# Mutating an antibody Fv against an AlpA family regulator

The starting design is an antibody Fv modelled against an AlpA family transcriptional regulator from Pseudomonadota. All structures and binding outcomes here are computed rather than measured.

Target: MTEQIMTIKEVAGYLKVHERTVYRLAAKGELPAFKVANTWRFRLQDIDHWISQQTGTLASADAGQTDRGGES

Starting design: VH: QVQLVQSGAEVKKPGSSVKVSCKASGGTLSVGSMSWVRQAPGQGLEWMGGIFRAFELTNYAQKFQGRVTITADESTSTAYMELSSLRSEDTAVYYCARLRLVKSPRRRSYVTIMDIWGQGTTVTVSS VL: QSALTQPASVSASPGQSITISCTGTSSDVGLYDGISWYQQHPGKAPKLLIFDVSRRASGVSHRFSGSKSGNTASLTISGLQAEDEADYYCASSPRPPVFVFGTGTKVTVL

A model of the two together, with the target as the first chain:
Amino acid sequence: MTEQIMTIKEVAGYLKVHERTVYRLAAKGELPAFKVANTWRFRLQDIDHWISQQTGTLASADAGQTDRGGES
Amino acid sequence: QVQLVQSGAEVKKPGSSVKVSCKASGGTLSVGSMSWVRQAPGQGLEWMGGIFRAFELTNYAQKFQGRVTITADESTSTAYMELSSLRSEDTAVYYCARLRLVKSPRRRSYVTIMDIWGQGTTVTVSS
Amino acid sequence: QSALTQPASVSASPGQSITISCTGTSSDVGLYDGISWYQQHPGKAPKLLIFDVSRRASGVSHRFSGSKSGNTASLTISGLQAEDEADYYCASSPRPPVFVFGTGTKVTVL
């Protein structure tokens, strides 16, 4: 399991979005997140999996897909 | 197999509006991540704006701010671009293109690409 | 937002190699993680060739390669063929859904 845990700031830099976007999506339960001491935290693997789900069905190998989604 | 099919050519008068549709077909493709690009005759590609509904983001190029509206309707698998207050210099081919986030090989961030393009819609603005 | 600068045209004979530059400022090219390249034949929609500076899109010939150094990205076409005659655009994406295109380069095969 990937052990990298990210803050809101780190996720914002990772996805190239503003921190407020990350906070808003986490608070709405749309971006996979958890809290540690009332502070949002994110697993890198969960972020990558969530992104792969935003593009729809992949019927064949296409460029740019994250093919290393979470392993359990 | 997955494709974006745009509405047909349009001829418009100055001051009117045009609404171009972009329908996803051939699979399950979200239209909530879409870019709109135009190309005037003999000119280069010009980004107009885009929508990324997963992030609740809609952004327009400054040149078009206030005149362009980009929307997506997942129930009909159709994205739209509406351009108002048309002028002769708005004569162009208008493209929709799917936005996709792809992970960088260096694993420092995602990058954004336009990997599937519609066939284009010719809009002619003449008096 | 200013377009990225490309040469207006480049020409060469079949079998030769050409390189198309794409230059921005440090805030345009140097700060963005990835650059993409699009090929457009006359009357056709653009097609993704290269993304993330140097990765080829699916089905794109290995004759196409990309690189970046400082504020300049480059697309190289080796073994130039007649079907490579087209317009080529670089683009950067500072954050989704935003894009900035280059000025475009017409490639002519002599």

Numbering runs sequentially along each chain. Binder residues are labelled VH or VL, and unlabelled residues belong to the target.

VH Phe55, in CDR-H2, rests against Leu15, Val17, Trp50 and Ile51. In CDR-H3, VH Tyr110 lies against Tyr14, Leu15 and Ile51, while VH Leu101 also meets Ile51. Salt bridges link VH Lys103 to Asp48, VH Glu56 to Arg24 and Lys28, and VL Asp33 to Lys16. Each mutant is made from and compared with the template, the best design so far.

## Mutant 1

Q: Does VH Y110E with VL D33V/F51L bind more tightly or more loosely than the template?

A: Far more loosely, by prediction, with no reliable pose. VH Tyr110 supplies both ring packing and a hydrogen bond to Asp48, which glutamate would probably repel. Valine cannot replace the salt bridge from VL Asp33 to Lys16, while framework residue VL Phe51 has no lasting contact to lose. Either of the first two mutations could explain the result.

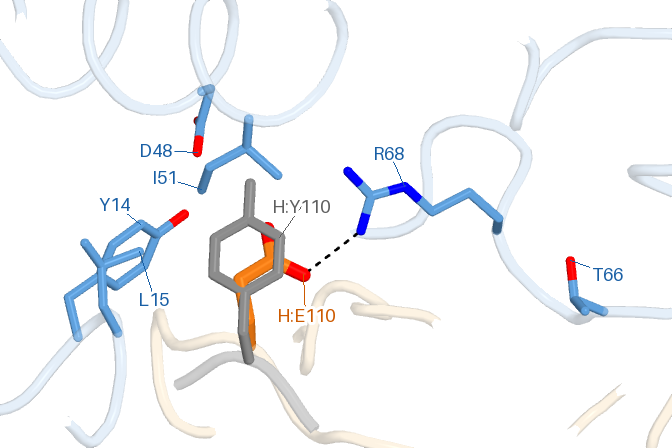
VH Y110E with Tyr14, Leu15, Asp48 and Ile51, showing the old side chain in gray, the new one in orange and target residues in blue. Each close-up shows one of several predicted models, with close polar atoms joined by dashes; the discussion ignores those that don't recur across predictions.

## Mutant 2

Q: Would dropping VH R100K/L101N mean missing a better binder?

A: No, predicted binding declines. In the shifted pose, VH Lys100 forms a salt bridge with Asp62, where arginine only brushes the target, and VL Ser93 bonds to Lys16. However, polar VH Asn101 lies against Thr55 instead of Ile51. Losing leucine's hydrophobic contact may outweigh the gains.

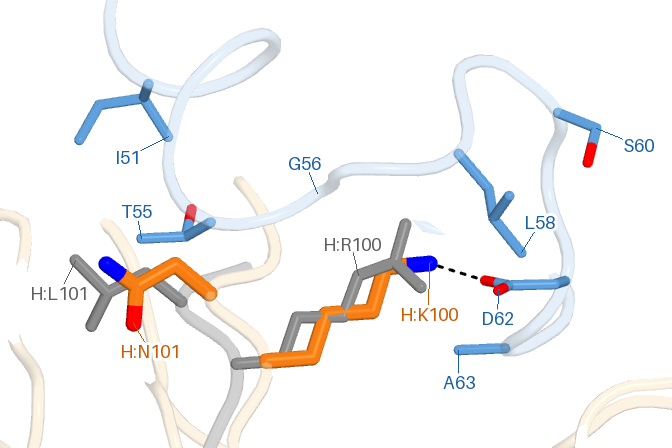
VH R100K/L101N with Ile51, Thr55 and Asp62.

## Mutant 3

Q: What does VH R100M/L101I do to the interaction?

A: It loosens it in the model. VH Met100 settles against Thr55 and Gly56, VH Ile101 keeps the Ile51 contact, and the shifted pose adds contacts from Thr57 to Ala59. VH Ala54 leaves Trp50, though, so the new fit may come at the hydrophobic patch's expense.

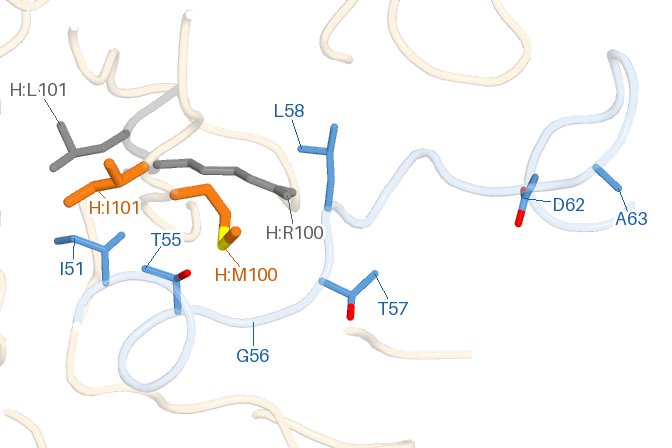
VH R100M/L101I with Ile51, Thr55 and Gly56.

## Mutant 4

Q: Is VH L57I/L101R with VL F51D better, worse or equivalent?

A: It is predicted to be a much worse binder, and no dependable pose emerges. VH Leu57 only grazes Val17 and Thr21, and VL Phe51 has no stable target contact. Putting a charge where VH Leu101 meets Ile51 is a plausible cause, although aspartate in the VL framework could also hurt.

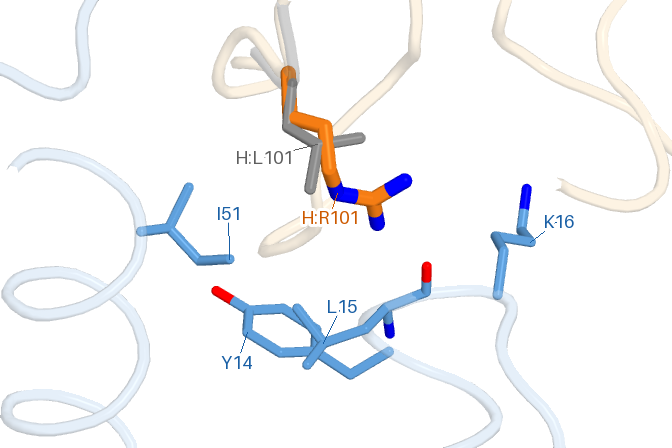
VH L101R, laid onto the earlier design's pose, with Tyr14, Leu15 and Ile51.

## Mutant 5

Q: Is VH S109L with VL F51R a stronger binder?

A: No, it is expected to bind about as well. VH Leu109 rests on Tyr14, as serine does. VL Arg51 reaches Asp62 and forms a salt bridge with Asp67, but these new contacts near the target's C-terminus bring no evident net gain.

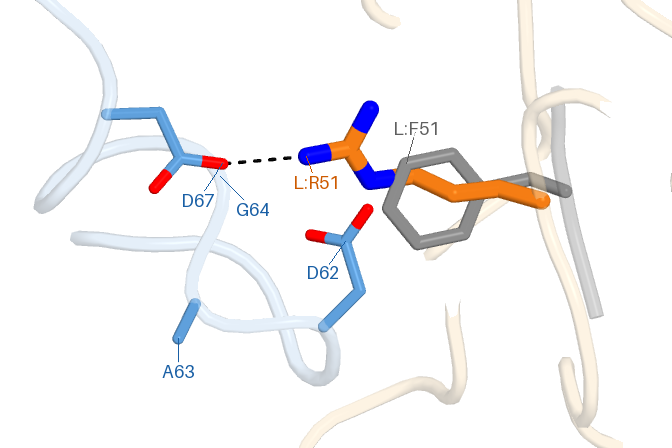
VL F51R with Asp62 and Asp67.

## Mutant 6

Q: Is VH T28V/F55R/R108Y worth pursuing?

A: No, predicted binding is far worse and the pose is uncertain. Valine cannot make the hydrogen bond from VH Thr28, in CDR-H1, to Thr57, while VH Arg108 has only a glancing contact with Tyr14 to lose. The likeliest cause is replacing VH Phe55 with a charged side chain amid hydrophobic residues.

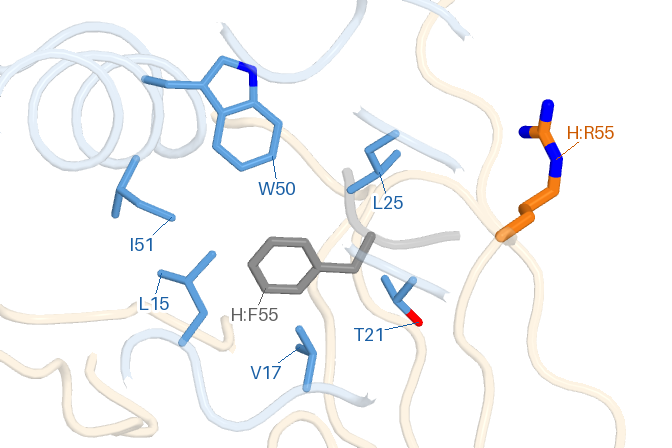
VH F55R, laid onto the earlier design's pose, with Leu15, Val17, Trp50 and Ile51.

## Mutant 7

Q: Does VH R100V/P105R bind more tightly or more loosely?

A: More tightly, the prediction says, and both mutations enter the template. VH Val100 only skims Thr55 through Leu58, and VH position 105 has no lasting contact before or after. The pose shifts so that VH Arg98 bonds to the Thr57 backbone, while VH Asp115 and VL Phe51 meet Leu58. A smaller residue at VH position 100 may let this target loop settle closer, though neither mutation is tested alone.

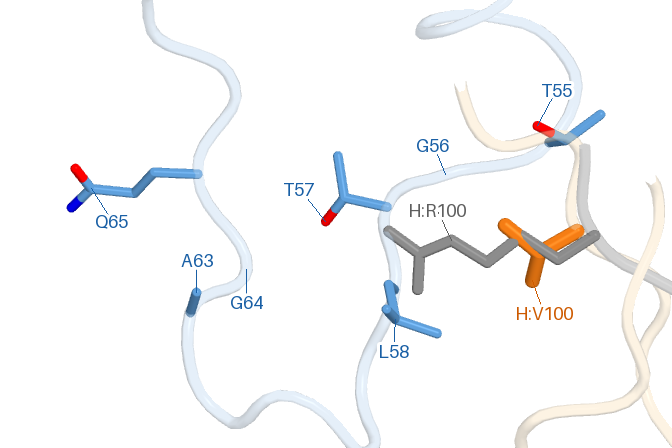
VH R100V with Thr55, Gly56, Thr57 and Leu58.

## Mutant 8

Q: Would setting aside VH F55E/S109A with VL S58G cost us a better binder?

A: No, modelled binding falls sharply, leaving no trustworthy pose. In the template, VH Ser109 touches Tyr14, and VL Ser58, in CDR-L2, lies along Ser60 to Asp62 with backbone hydrogen bonds. Those contacts may matter, but this mutant again puts a charge in place of VH Phe55, suggesting that the hydrophobic patch accepts neither sign.

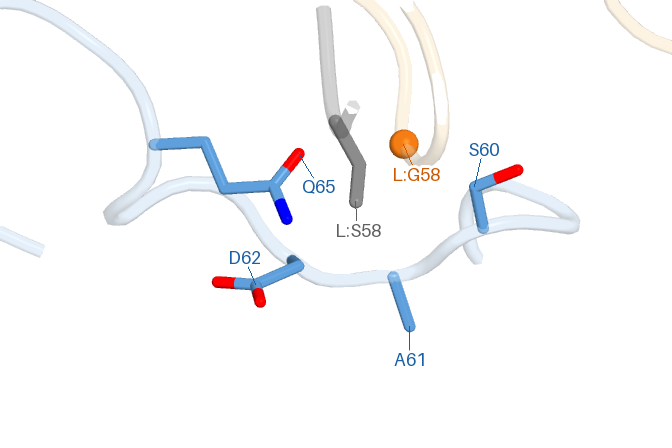
VL S58G with Ser60, Ala61 and Asp62.

## Mutant 9

Q: How does VH F52W/F55I affect the interaction?

A: It is predicted to loosen it. VH Trp52 adds Ile51 to phenylalanine's contact with Thr55. VH Ile55 keeps Trp50 and its backbone bond to Arg24 and gains Leu25, but loses Leu15, Val17 and Ile51. VH Ser109 also leaves Tyr14. Isoleucine seems unable to span the patch as the ring does.

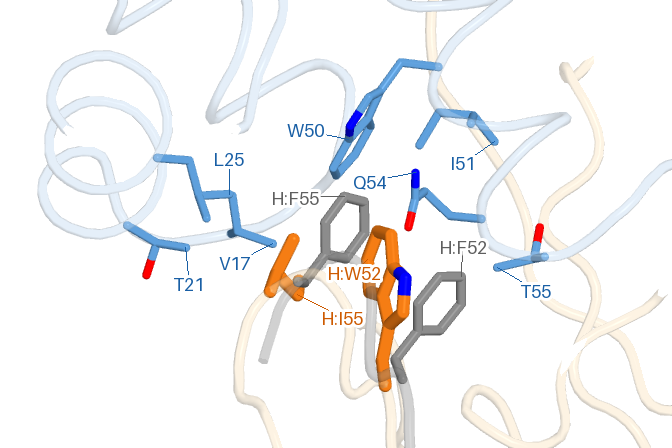
VH F52W/F55I with Val17, Leu25, Trp50, Ile51 and Thr55.

## Mutant 10

Q: Is VH R98V/R108L a better, worse or equivalent binder?

A: Equivalent, as computed. The arginines' hydrogen bonds to Thr57 and Gln4 disappear, as does the contact of VH Ser109 with Tyr14. In exchange, VH Leu108 lies on Tyr14 and VH Asp115 bonds to Ser60. These polar contacts appear replaceable.

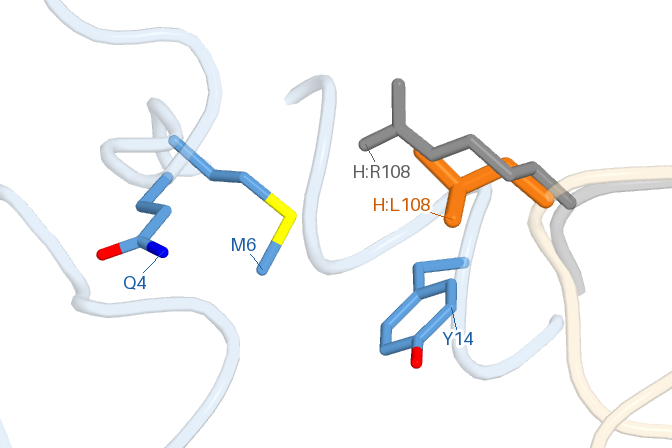
VH R108L with Gln4, Met6 and Tyr14.

## Mutant 11

Q: Does VH L99I with VL A57P make a stronger binder?

A: Yes, predicted binding is stronger, and both mutations are carried forward. VH position 99 only brushes Thr55 either way. In the shifted pose, VL Pro57 skims Leu58, Ala59 and Ala61, where alanine skims Ser60. Proline may stiffen CDR-L2, but such light contacts do not explain the gain.

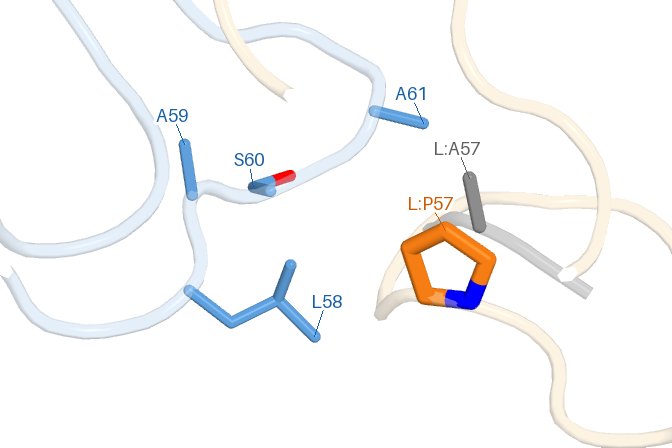
VL A57P with Leu58, Ala59, Ser60 and Ala61.

## Mutant 12

Q: Is VH E56G/S109Q worth pursuing?

A: Not for binding, which is predicted to stay about the same. Glycine gives up the salt bridges from VH Glu56 to Arg24 and Lys28, but also removes a negative charge near Glu30. As the pose moves, VH Gln109 packs against Tyr14, VH Arg105 pairs with Asp62, and VH Lys103 packs less closely against Asp48. Gains and losses may cancel.

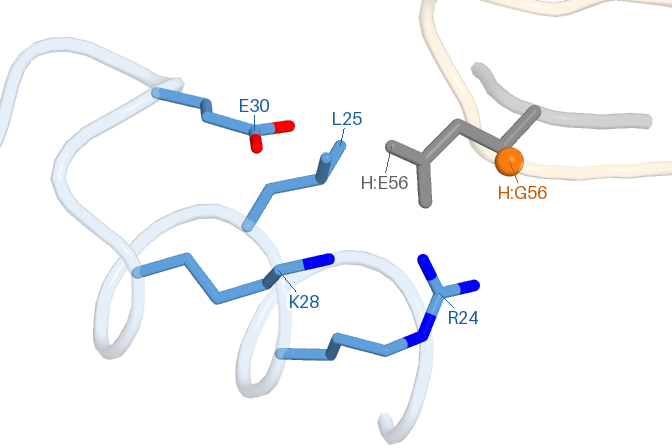
VH E56G with Arg24, Leu25, Lys28 and Glu30.

## Mutant 13

Q: Is binding tighter or looser with VH S33N/K103Y/S109T?

A: Looser, according to the model. VH Asn33 and VH Thr109 turn slight contacts into hydrogen bonds with the backbones of Gln54 and Tyr14. VH Tyr103, however, lies on Tyr14 and cannot replace lysine's salt bridge with Asp48. That charge pair may be worth more than the added bonds.

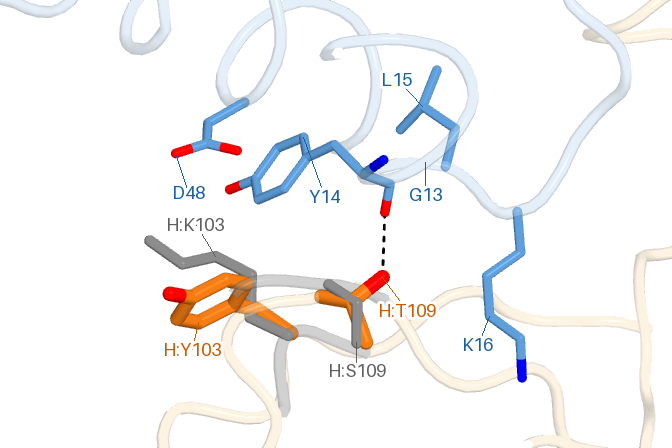
VH K103Y/S109T with Tyr14 and Asp48.

## Mutant 14

Q: If we drop VH F55W/R108I with VL R95Y, do we miss a better binder?

A: No, predicted binding declines steeply. VH Ile108 trades a hydrogen bond to Gln4 for contact with Tyr14, and VL Tyr95, in CDR-L3, rests on Lys16, which arginine only grazes. VH Trp55 gains Leu25 but loses Ile51, and the pose shifts. The larger ring may fit poorly, though its effect is not isolated.

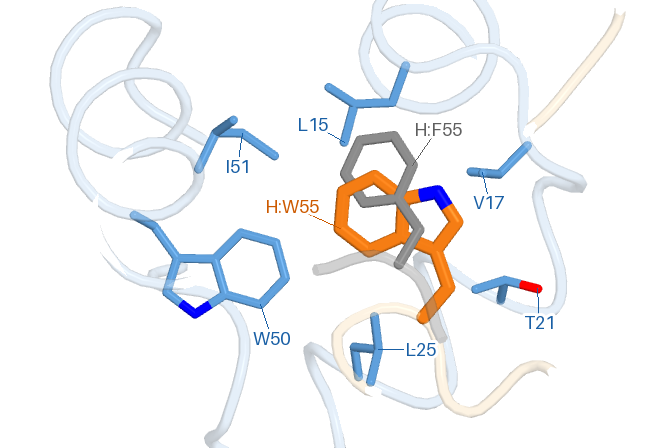
VH F55W with Leu15, Val17, Leu25, Trp50 and Ile51.

## Mutant 15

Q: What happens to the interaction with VH F55Y and VL S58G?

A: It loosens in the prediction. VH Tyr55 keeps phenylalanine's contacts, but its hydroxyl may be unwelcome among hydrophobic neighbours. VL Gly58 loses the backbone bond to Ala61 and only brushes Ser60. The pose shifts, bringing VL His62 to Asp67 and loosening VH Lys103 against Asp48. Either mutation could be responsible.

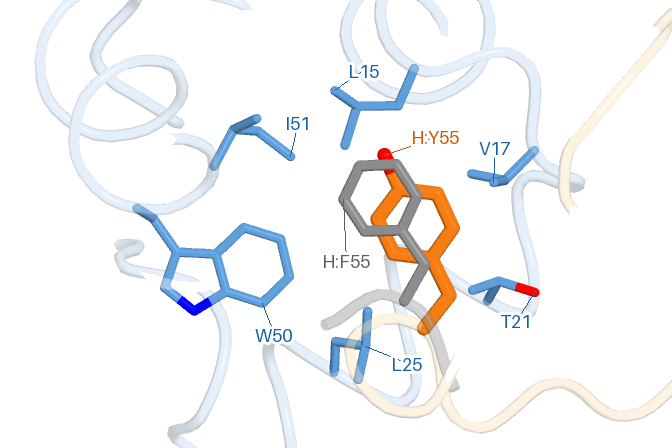
VH F55Y with Leu15, Val17, Trp50 and Ile51.

## Mutant 16

Q: How does VH I99M/V102P with VL R95Y rate: better, worse or equivalent?

A: It is a worse binder, by prediction. The VH mutations lose faint contacts with Thr55 and Leu58, while VL position 95 grazes Lys16 before and after. These small differences explain little, although proline could distort CDR-H3 between VH Leu101 and VH Lys103.

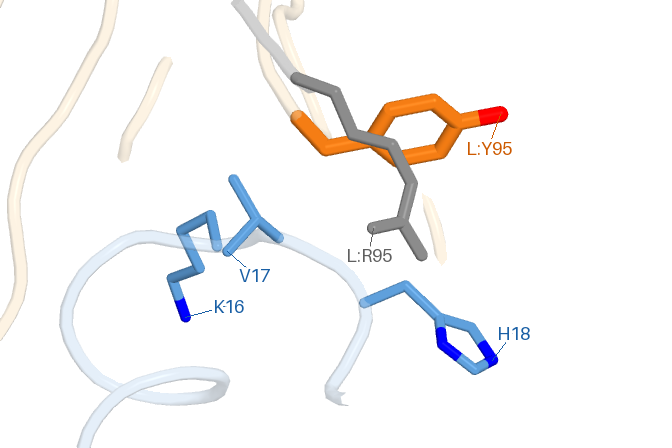
VL R95Y with Lys16, Val17 and His18.

## Mutant 17

Q: Is VH E56G with VL G30R/V53N a stronger binder?

A: Yes, it is predicted to be stronger, and all three mutations are kept. VH Gly56 again sheds both the salt bridges and the repulsion from Glu30. Neither VL position has a lasting target contact before or after, but the pose shifts and VL Asp33 gains a backbone hydrogen bond to Lys16. Since VH E56G also appears in the neutral mutant 12, the VL mutations may help indirectly.

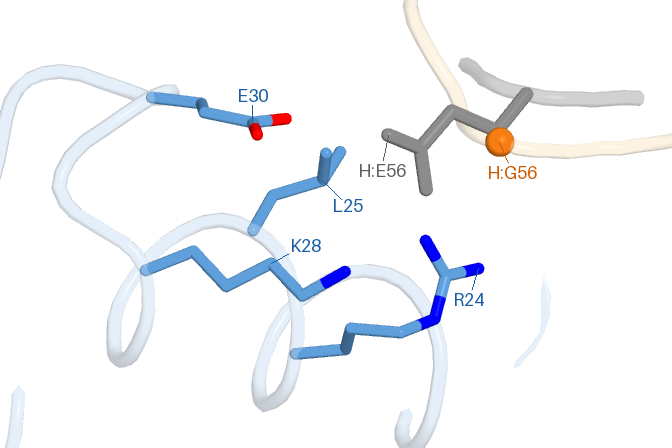
VH E56G with Arg24, Lys28 and Glu30.

## The final design

The best design is mutant 17, carrying VH E56G/L99I/R100V/P105R and VL G30R/V53N/A57P. Its modelled interface is confident, and it is predicted to bind far better than the start.

Final design: VH: QVQLVQSGAEVKKPGSSVKVSCKASGGTLSVGSMSWVRQAPGQGLEWMGGIFRAFGLTNYAQKFQGRVTITADESTSTAYMELSSLRSEDTAVYYCARIVLVKSRRRRSYVTIMDIWGQGTTVTVSS VL: QSALTQPASVSASPGQSITISCTGTSSDVRLYDGISWYQQHPGKAPKLLIFDNSRRPSGVSHRFSGSKSGNTASLTISGLQAEDEADYYCASSPRPPVFVFGTGTKVTVL

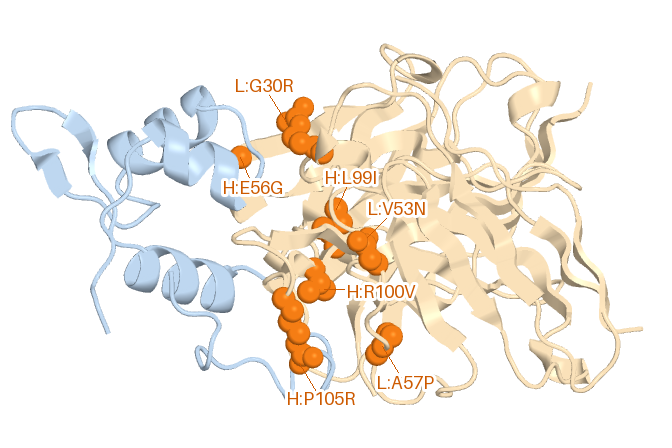
The final complex, with the target in pale blue, the binder in pale orange and side chains that differ from the start as orange spheres.

## What this target wants

The predictions favor covering the hydrophobic patch of Leu15, Val17, Trp50 and Ile51 with phenylalanine at VH position 55, supported by leucine at VH position 101. They also favor tyrosine at VH position 110, which packs against Tyr14, Leu15 and Ile51 and hydrogen-bonds to Asp48. Around this core, they favor positive VH Lys103 facing Asp48 and negative VL Asp33 facing Lys16. VL Pro96 covers Lys16 and Val17, while VH Asp115, VL Phe51 and VL Ser58 meet the loop at Leu58 and Ser60.

Every mutant that replaces VH Phe55, VH Leu101 or VH Tyr110 fares worse in the predictions, and far worse when the replacement is charged, although each carries other mutations too. The models therefore argue against charging or resizing these side chains, and against counting on extra salt bridges to the target's C-terminal region. The predicted gains come with mutations at positions that end up touching the target lightly or not at all, each time with a shift in pose, which favors keeping the core and adjusting the loops around it.